Target, a mitogen-activated protein kinase from malvids: MLMEPSSGSGDRSIKGISIHGGLYVQYNVYGNLFQVPSKYVPPIRPIGRGAYGIVCAAVNSETREEVAIKKIGNAFDNRIDAKRTLREIKLLRHLDHENVIALKDIIRPPQRENFNDVYIVYELMDTDLHQIIRSNQSLADDHCRYFLYQVLRGLKYVHSANVLHRDLKPGNLFLNANCDLKSEILGLQGLHLKPIS

Starting binder, a nanobody (VHH): ELQLVESGGGLVQAGGSLTVSCAASGFTFSRRAMGWSRQAPGKERELVAGINPFGWTKYADTVKGRFTISRDNAKNTLYLQMNSLKPEDTAMYYCARLRSLRLTSDSIAYWGQGTQVTVSG

Modelled complex:
């Protein structure tokens, strides 16, 4: 949770430093370097962390939409994997289905020493199925059927687009407040856990 | 053919209680975040309570602790139990279908005709 106290305790929000002539803003997110174009504005809110890197929520000032920005560290460490990885990102950019998370943007760091990292910008979702299951809420049969239907709808589309199926887990099945389900199709690394700070 | 029909409004004395209801049709109620907004004369519409399909609720600070939102997905009905009513709660109360559980006017996708609640002091 991001808080901004008014008394002499200082800011609790994550502060950015302008870099690359003001074209990027750099943040320190739990010790992780997070470099994004200046159009993505605070509040920068950490919403997930795993072995691959970190995910933050932000606002795109040009569209006023909330987004999830997923940093994938060392995405291009292997020359062969780099070509495969770029091809997978290209495929993800072409996916357009209501039950598949839309890729909004791809960010490369501004400096060559960080070019092994990539940032993928997705639409922001409210929760995922793993969190719902963990909340110990009984899902009504109608909800379960509707989620399964949406998973299958998304899978049918992905298979018709010849996209490599990876791993569908509850943590990859995202939901908004209106039970719209969108699958994250794993291109680089899975994001299965969303730490709550 | 989407319809939200509010009922249960009326005149109540300060400190009293009232429950308003909303009958929903024309969409799959159990899959939608729902809420209650209100508008007093000369004031902007205020979203006072919201509830998502899983029963998670949010309340405006002005009503927290006094109002309780609930839903009955089997009956396609949304409720607002209002306790400890104050004259400033006097408003037209609207059932709303929400885009998100944020309590801002941007969250309201559709609303009904409303039911008047008048609190006399």
């Amino acid at each position: 949770m991001l808080m901004e106290p008014s008394s002499g305790s200082g800011d609790r929000s994550i502060k950015g430093i302008s870099i690359h002539g003001g074209l990027y803003v750099q943040y320190n997110v739990y010790g992780n370097l997070f470099q994004v174009p200046s159009k993505y504005v605070p509040p920068i809110r950490p919403i997930g962390r795993g072995a691959y890197g970190i995910v933050c929520a932000a606002v795109n000032s040009e569209t006023r939409e909330e987004v999830a920005i997923k940093k994938i560290g060392n995405a291009f460490d292997n020359r062969i994997d780099a070509k495969r990885t770029l091809r997978e990102i290209k495929l993800l950019r072409h996916l357009d289905h209501e039950n598949v998370i839309a890729l909004k943007d791809i960010i490369r760091p501004p400096q060559r020493e960080n070019f092994n990292d990539v940032y993928i910008v997705y639409e922001l979702m409210d929760t995922d199925l793993h969190q719902i299951i963990r909340s110990n809420q009984s899902l009504a049969d109608d909800h379960c059927r509707y989620f399964l239907y949406q998973v299958l709808r998304g899978l049918k589309y992905v298979h018709s687009a010849n996209v490599l199926h990876r791993d569908l887990k509850p943590g990859n099945l995202f939901l908004n407040a209106n039970c719209d389900l969108k699958s994250e199709i794993l291109g680089l690394q899975g994001l299965h856990l969303k730490p709550i700070s | 053919e989407l319809q939200l029909v509010e009922s249960g409004g009326g005149l109540v004395q300060a400190g009293g209680s009232l429950t308003v209801s909303c009958a929903a049709s024309g969409f799959t109620f159990s899959r939608r975040a729902m809420g209650w907004s209100r508008q007093a004369p000369g004031k902007e519409r205020e979203l006072v309570a919201g509830i998502n399909p899983f029963g998670w609720t949010k309340y405006a600070d002005t009503v927290k602790g006094r109002f309780t939102i609930s839903r009955d997905n089997a009956k396609n009905t949304l409720y607002l139990q209002m306790n400890s009513l104050k004259p400033e709660d006097t408003a037209m109360y609207y059932c709303a279908r929400l885009r998100s559980l944020r309590l801002t006017s941007d969250s309201i996708a559709y609303w009904g005709q409303g039911t008047q609640v008048t609190v006399s002091g």

The site includes a largely hydrophobic patch (target I132, L139, H143, F147 and C179), a loop at A177 and N178, and the acidic residues E66, D126 and D142. In the starting binder, F54 of CDR2 lies on the patch and R31 of CDR1 forms a salt bridge with target D142. The backbones of binder A33, L98 and R99 hydrogen-bond to target N178.

All structures and outcomes here are computational predictions, not measurements. Numbering is sequential along each chain and follows no antibody scheme. Each variant is made from and compared with the reference, the best design so far.

## Variant 1: R31K/F54L

R31K/F54L is predicted to roughly match the reference. K31 loses the salt bridge to target D142, and L54 keeps H143, F147 and C179 but no longer reaches I132 or L139. The binder shifts and gains contacts that may compensate, including a hydrogen bond from its W56 to the backbone of target S138. The starting design remains the reference.

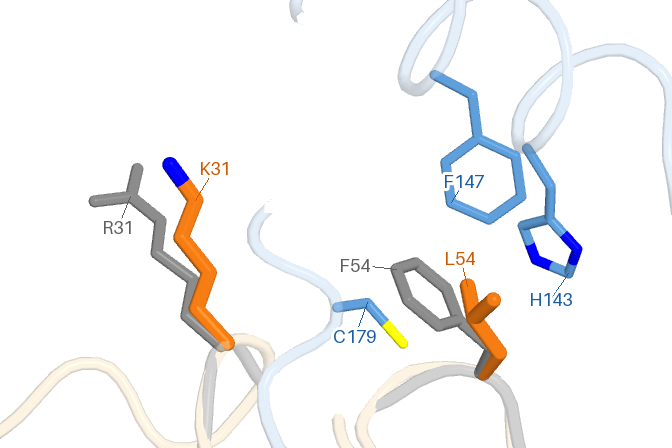
F54L and R31K with target H143, F147 and C179, the old binder laid onto the new pose (old side chains gray, new ones orange, target residues blue). Dashes in these pictures mark polar contacts in a single prediction; the description keeps to bonds found in a majority of the models.

## Variant 2: R31F/A33Y

When R31F/A33Y is introduced, predicted binding declines. The binder cannot be placed reliably, so any explanation rests on the old contacts. Phenylalanine cannot form the salt bridge with target D142, and tyrosine may be too large where A33 sits against target A177.

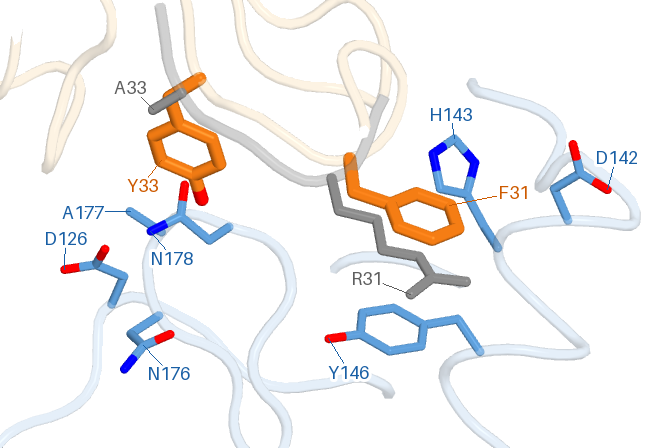
R31F and A33Y with target D142, Y146, A177 and N178.

## Variant 3: L101W/R102W

As a pair, L101W/R102W appears to strongly disfavor binding in the model. The original CDR3 residues only graze target A177 and E66, and the variant has no dependable pose, so contacts do not explain the drop. Two bulky rings may be hard to accommodate here.

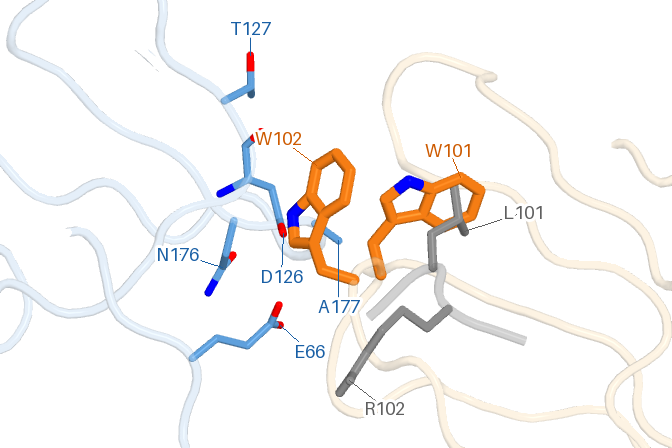
L101W and R102W laid onto the earlier pose, with target E66, D126 and A177.

## Variant 4: R32Y/A33G

Here R32Y/A33G is examined, and predicted binding is enhanced. Y32 rests against target N178 as the arginine did. Binder G33 and R99 now make backbone-to-backbone hydrogen bonds with target A177, and binder R31 makes one with C179, while the three backbone bonds to N178 disappear.

Removing the methyl group at position 33 plausibly lets the main chains pair, though neither mutation is tested alone. This variant becomes the reference.

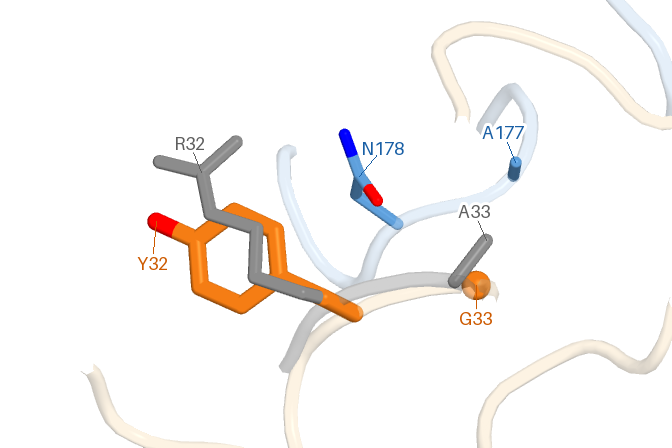
A33G and R32Y with target A177 and N178.

## Variant 5: R99K/R102Q

Computed affinity decreases sharply following R99K/R102Q. In the current reference, binder R102 forms salt bridges with target E66 and D126, hydrogen-bonds to N176 and lies against L124. Neutral glutamine cannot keep those salt bridges, whereas lysine could in principle keep the backbone bond of R99 to target A177. That points toward R102Q, but no reliable pose is available to support the inference.

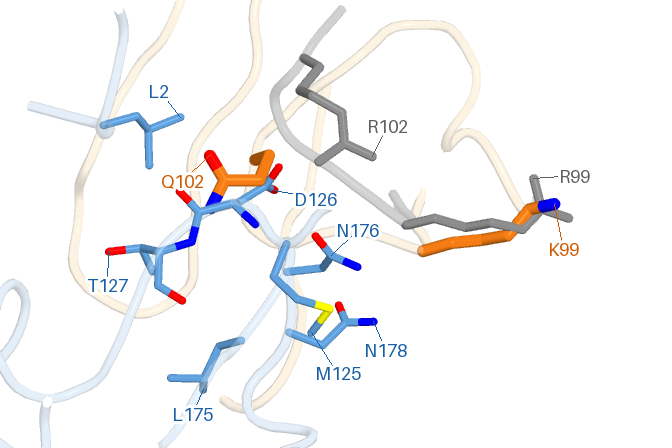
R102Q and R99K laid onto the earlier pose, with target D126, N176 and N178.

## Variant 6: F54N/R102Q

F54N/R102Q is predicted to underperform the reference by a wide margin, and its placement is uncertain. The charge at position 102 is again removed, and a small polar amide replaces the ring covering the target's hydrophobic patch. Either loss could be responsible.

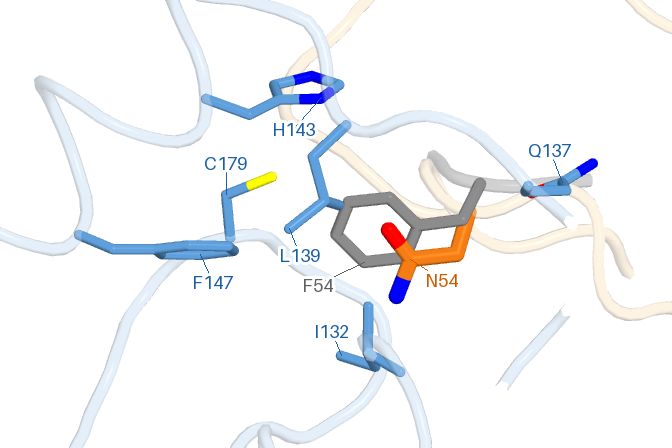
F54N laid onto the earlier pose, with target I132, L139, H143, F147 and C179.

## Variant 7: Y32Q/W56T

With Y32Q/W56T in the reference, modelled binding improves. Q32 only brushes target A177 and N178, and T56 makes no consistent contact where W56 lay against target T127, Q131, I132 and S135. Both positions lose packing, so the contacts leave the gain unexplained. Both mutations are carried forward in the new reference.

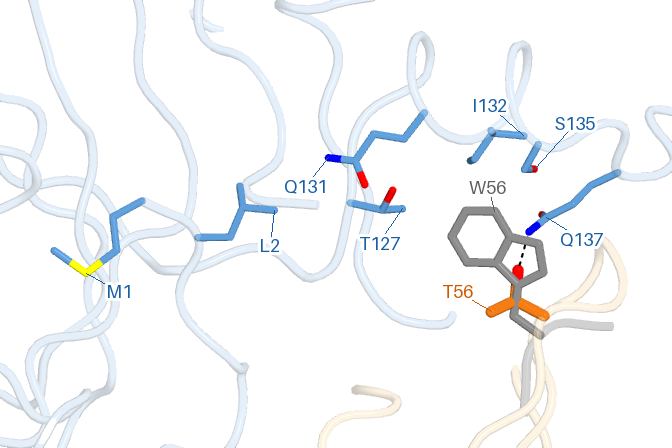
W56T with target T127, Q131, I132 and S135.

## Variant 8: R31G/F54M

Taken together, R31G/F54M appears to weaken predicted binding severely, and no trustworthy pose emerges. Glycine removes the side chain that paired with target D142 and leaned on Y146, and it may loosen CDR1. Methionine remains hydrophobic but is more flexible than the ring it replaces on the patch.

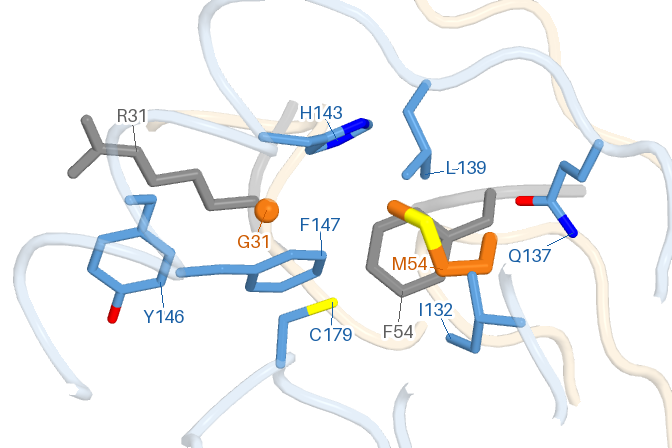
F54M and R31G with target I132, H143, Y146, F147 and C179.

## Variant 9: F54I/R99I

The next variant is F54I/R99I, and predicted binding is greatly diminished. The model does not settle on a pose. Isoleucine branches close to the main chain, which might fit the patch poorly at position 54 or disturb the backbone bond from position 99 to target A177.

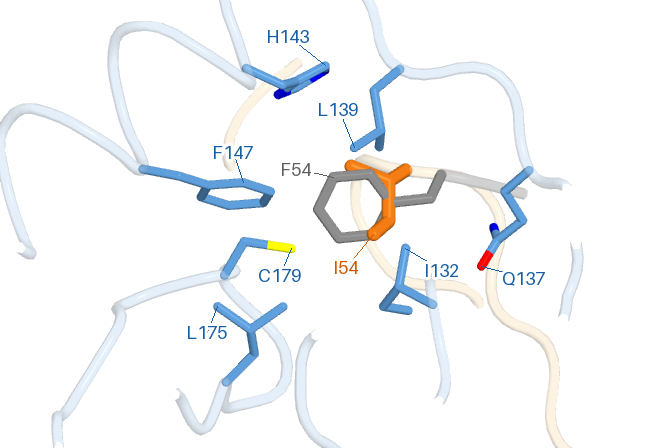
F54I with target I132, L139, H143, F147 and C179.

## Variant 10: T56N/L101D

Following T56N/L101D, expected affinity decreases. N56 hardly reaches target Q137. D101 keeps its backbone hydrogen bond to target D126, but gives up the leucine's contact with A177 and brings a negative charge close to that of D126. Repulsion is a likely cost, along with the lost backbone bonds from binder R31 and R99 to target C179 and A177.

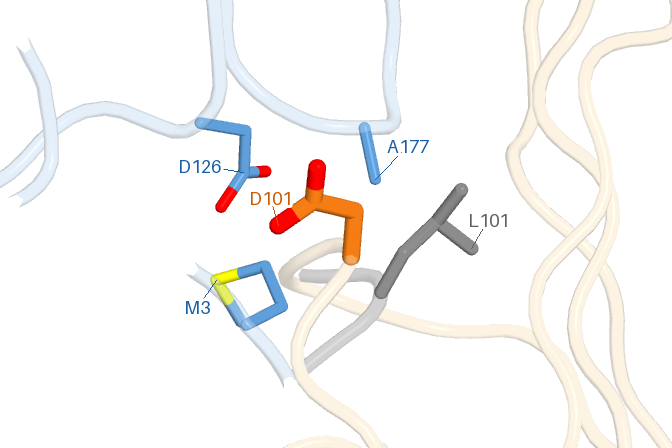
L101D with target M3, D126 and A177.

## Variant 11: Q32S/L101N

Q32S/L101N underperforms the reference in the prediction. S32 is as peripheral as the glutamine, and N101 touches target D126 and A177 without adding a charge. The same backbone bonds from binder R31 and R99 are lost, while binder L98 regains its bond to target N178. Repulsion therefore may not be the whole story at position 101, where leucine perhaps helps keep the main chains aligned.

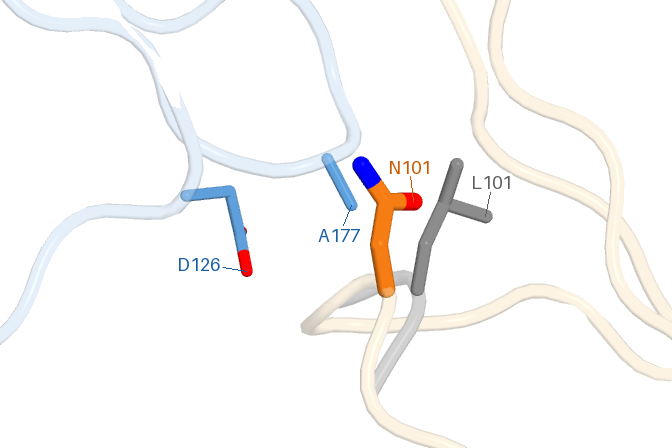
L101N with target D126 and A177.

## Variant 12: R31K/Q32R/F54L

When R31K/Q32R/F54L is introduced, predicted binding declines steeply. No reliable pose remains to show what becomes of the salt bridge to target D142 or the packing on the patch. The sequence differs from variant 1 only in having G33 and T56, so tolerance of R31K/F54L seems to depend on the surrounding binder residues.

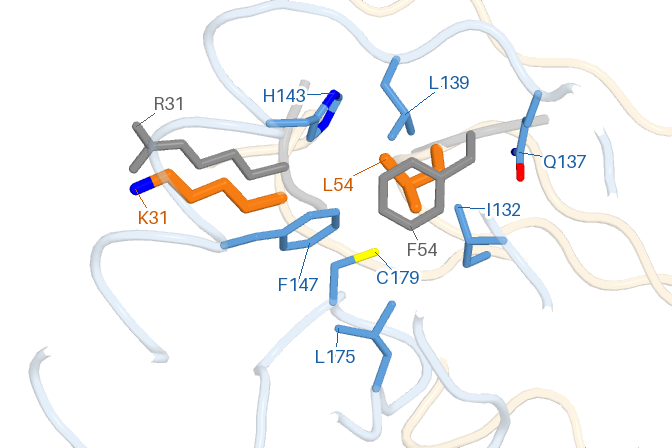
F54L and R31K with target I132, L139, H143, F147 and C179.

## Variant 13: S30A/S100H

S30A/S100H appears roughly neutral for modelled binding. A30 keeps the hydrogen bond to target H143, which comes from the binder's backbone and needs no serine hydroxyl. H100 trades a hydrogen bond to target D126 for packing against N176, and binder D106 comes near the like-charged target E66. These changes may be small or may cancel, and the reference stays.

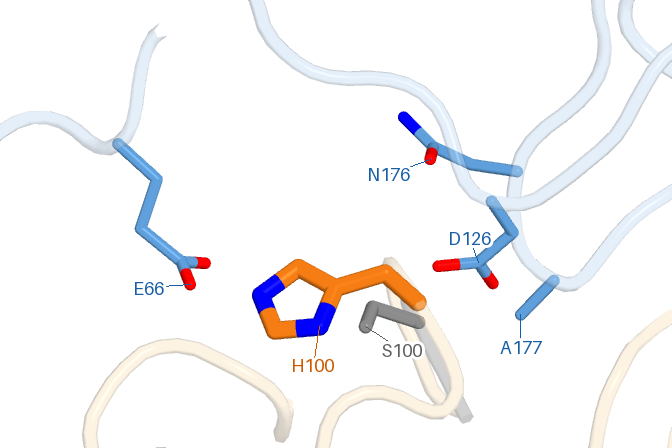
S100H with target E66, D126, N176 and A177.

## Variant 14: F54Y/L101H

Here F54Y/L101H is examined, and computed binding is much diminished. Y54 gains a hydrogen bond to the backbone of target N176 but loses L139 and H143. H101 no longer lies against target A177, and binder R99 loses its backbone bond there. The new polar contact apparently does not repay these losses.

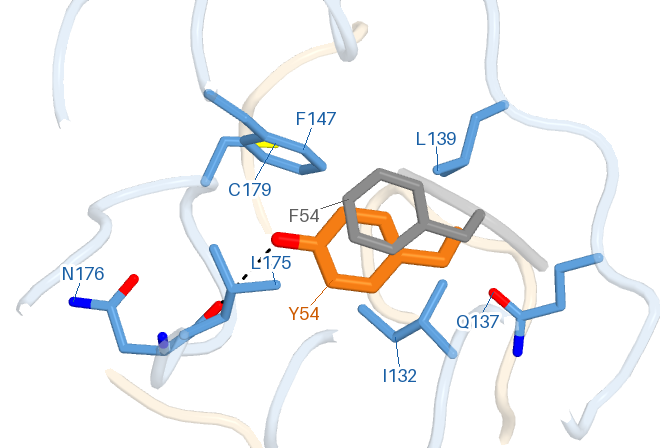
F54Y with target I132, L139, F147, N176 and C179.

## Variant 15: P53F/F54L/T56W

Predicted affinity increases following P53F/F54L/T56W. Where proline touched only target N178 and C179, F53 also reaches H143, F147, L175 and A177, and pairs its backbone with that of A177. L54 now sits against target I132 and Q137, and the restored W56 meets T127 and I132. Both hydrogen-bond to Q137, L54 through its backbone.

F53 seems to take over much of the role of F54, which could explain why leucine is acceptable beside it, although the three mutations are not separated. All three are kept.

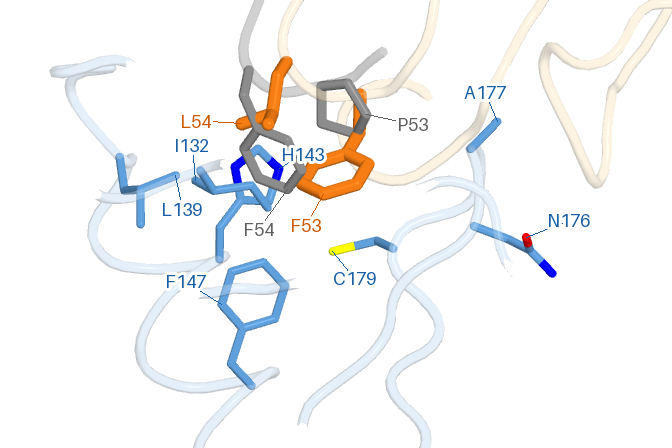
P53F and F54L with target I132, H143, F147, A177 and C179.

## What this target wants

Variant 15 is the best design overall, with predicted binding far better than the starting binder's. Its net mutations are R32Q/A33G/P53F/F54L.

Final sequence: ELQLVESGGGLVQAGGSLTVSCAASGFTFSRQGMGWSRQAPGKERELVAGINFLGWTKYADTVKGRFTISRDNAKNTLYLQMNSLKPEDTAMYYCARLRSLRLTSDSIAYWGQGTQVTVSG

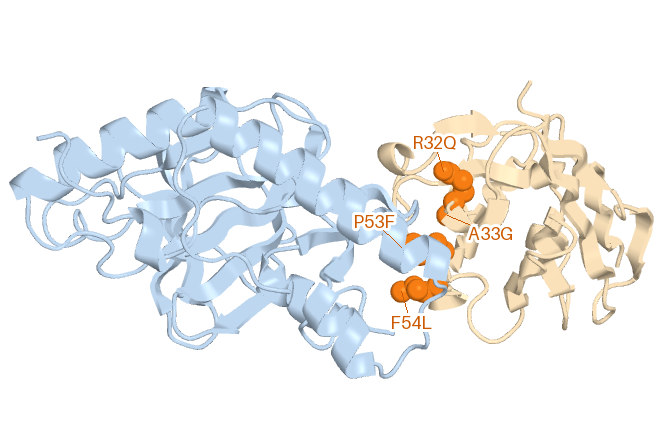
The final complex, with the target pale blue, the binder pale orange and the side chains that differ from the start as orange spheres.

The predictions favor a CDR2 phenylalanine against target H143, F147 and C179, best supplied by F53 with L54 and W56 covering target I132. They also favor arginines facing the acidic residues: binder R31 at D142, and binder R102 at E66 and D126. Backbone pairing with target A177 and C179 accompanies the better designs, which have glycine at binder position 33 and leucine at 101 and retain R99. Binder positions 30, 32 and 100 seem more tolerant.

The predictions disfavor variants that replace F54 without supplying a neighbouring ring, variant 1 being the exception. They also disfavor those that remove the charge at 31 or 102, add bulk at 33, or put an acidic, polar or very large residue at 101. Every variant combines mutations, so these preferences for single positions remain inferences.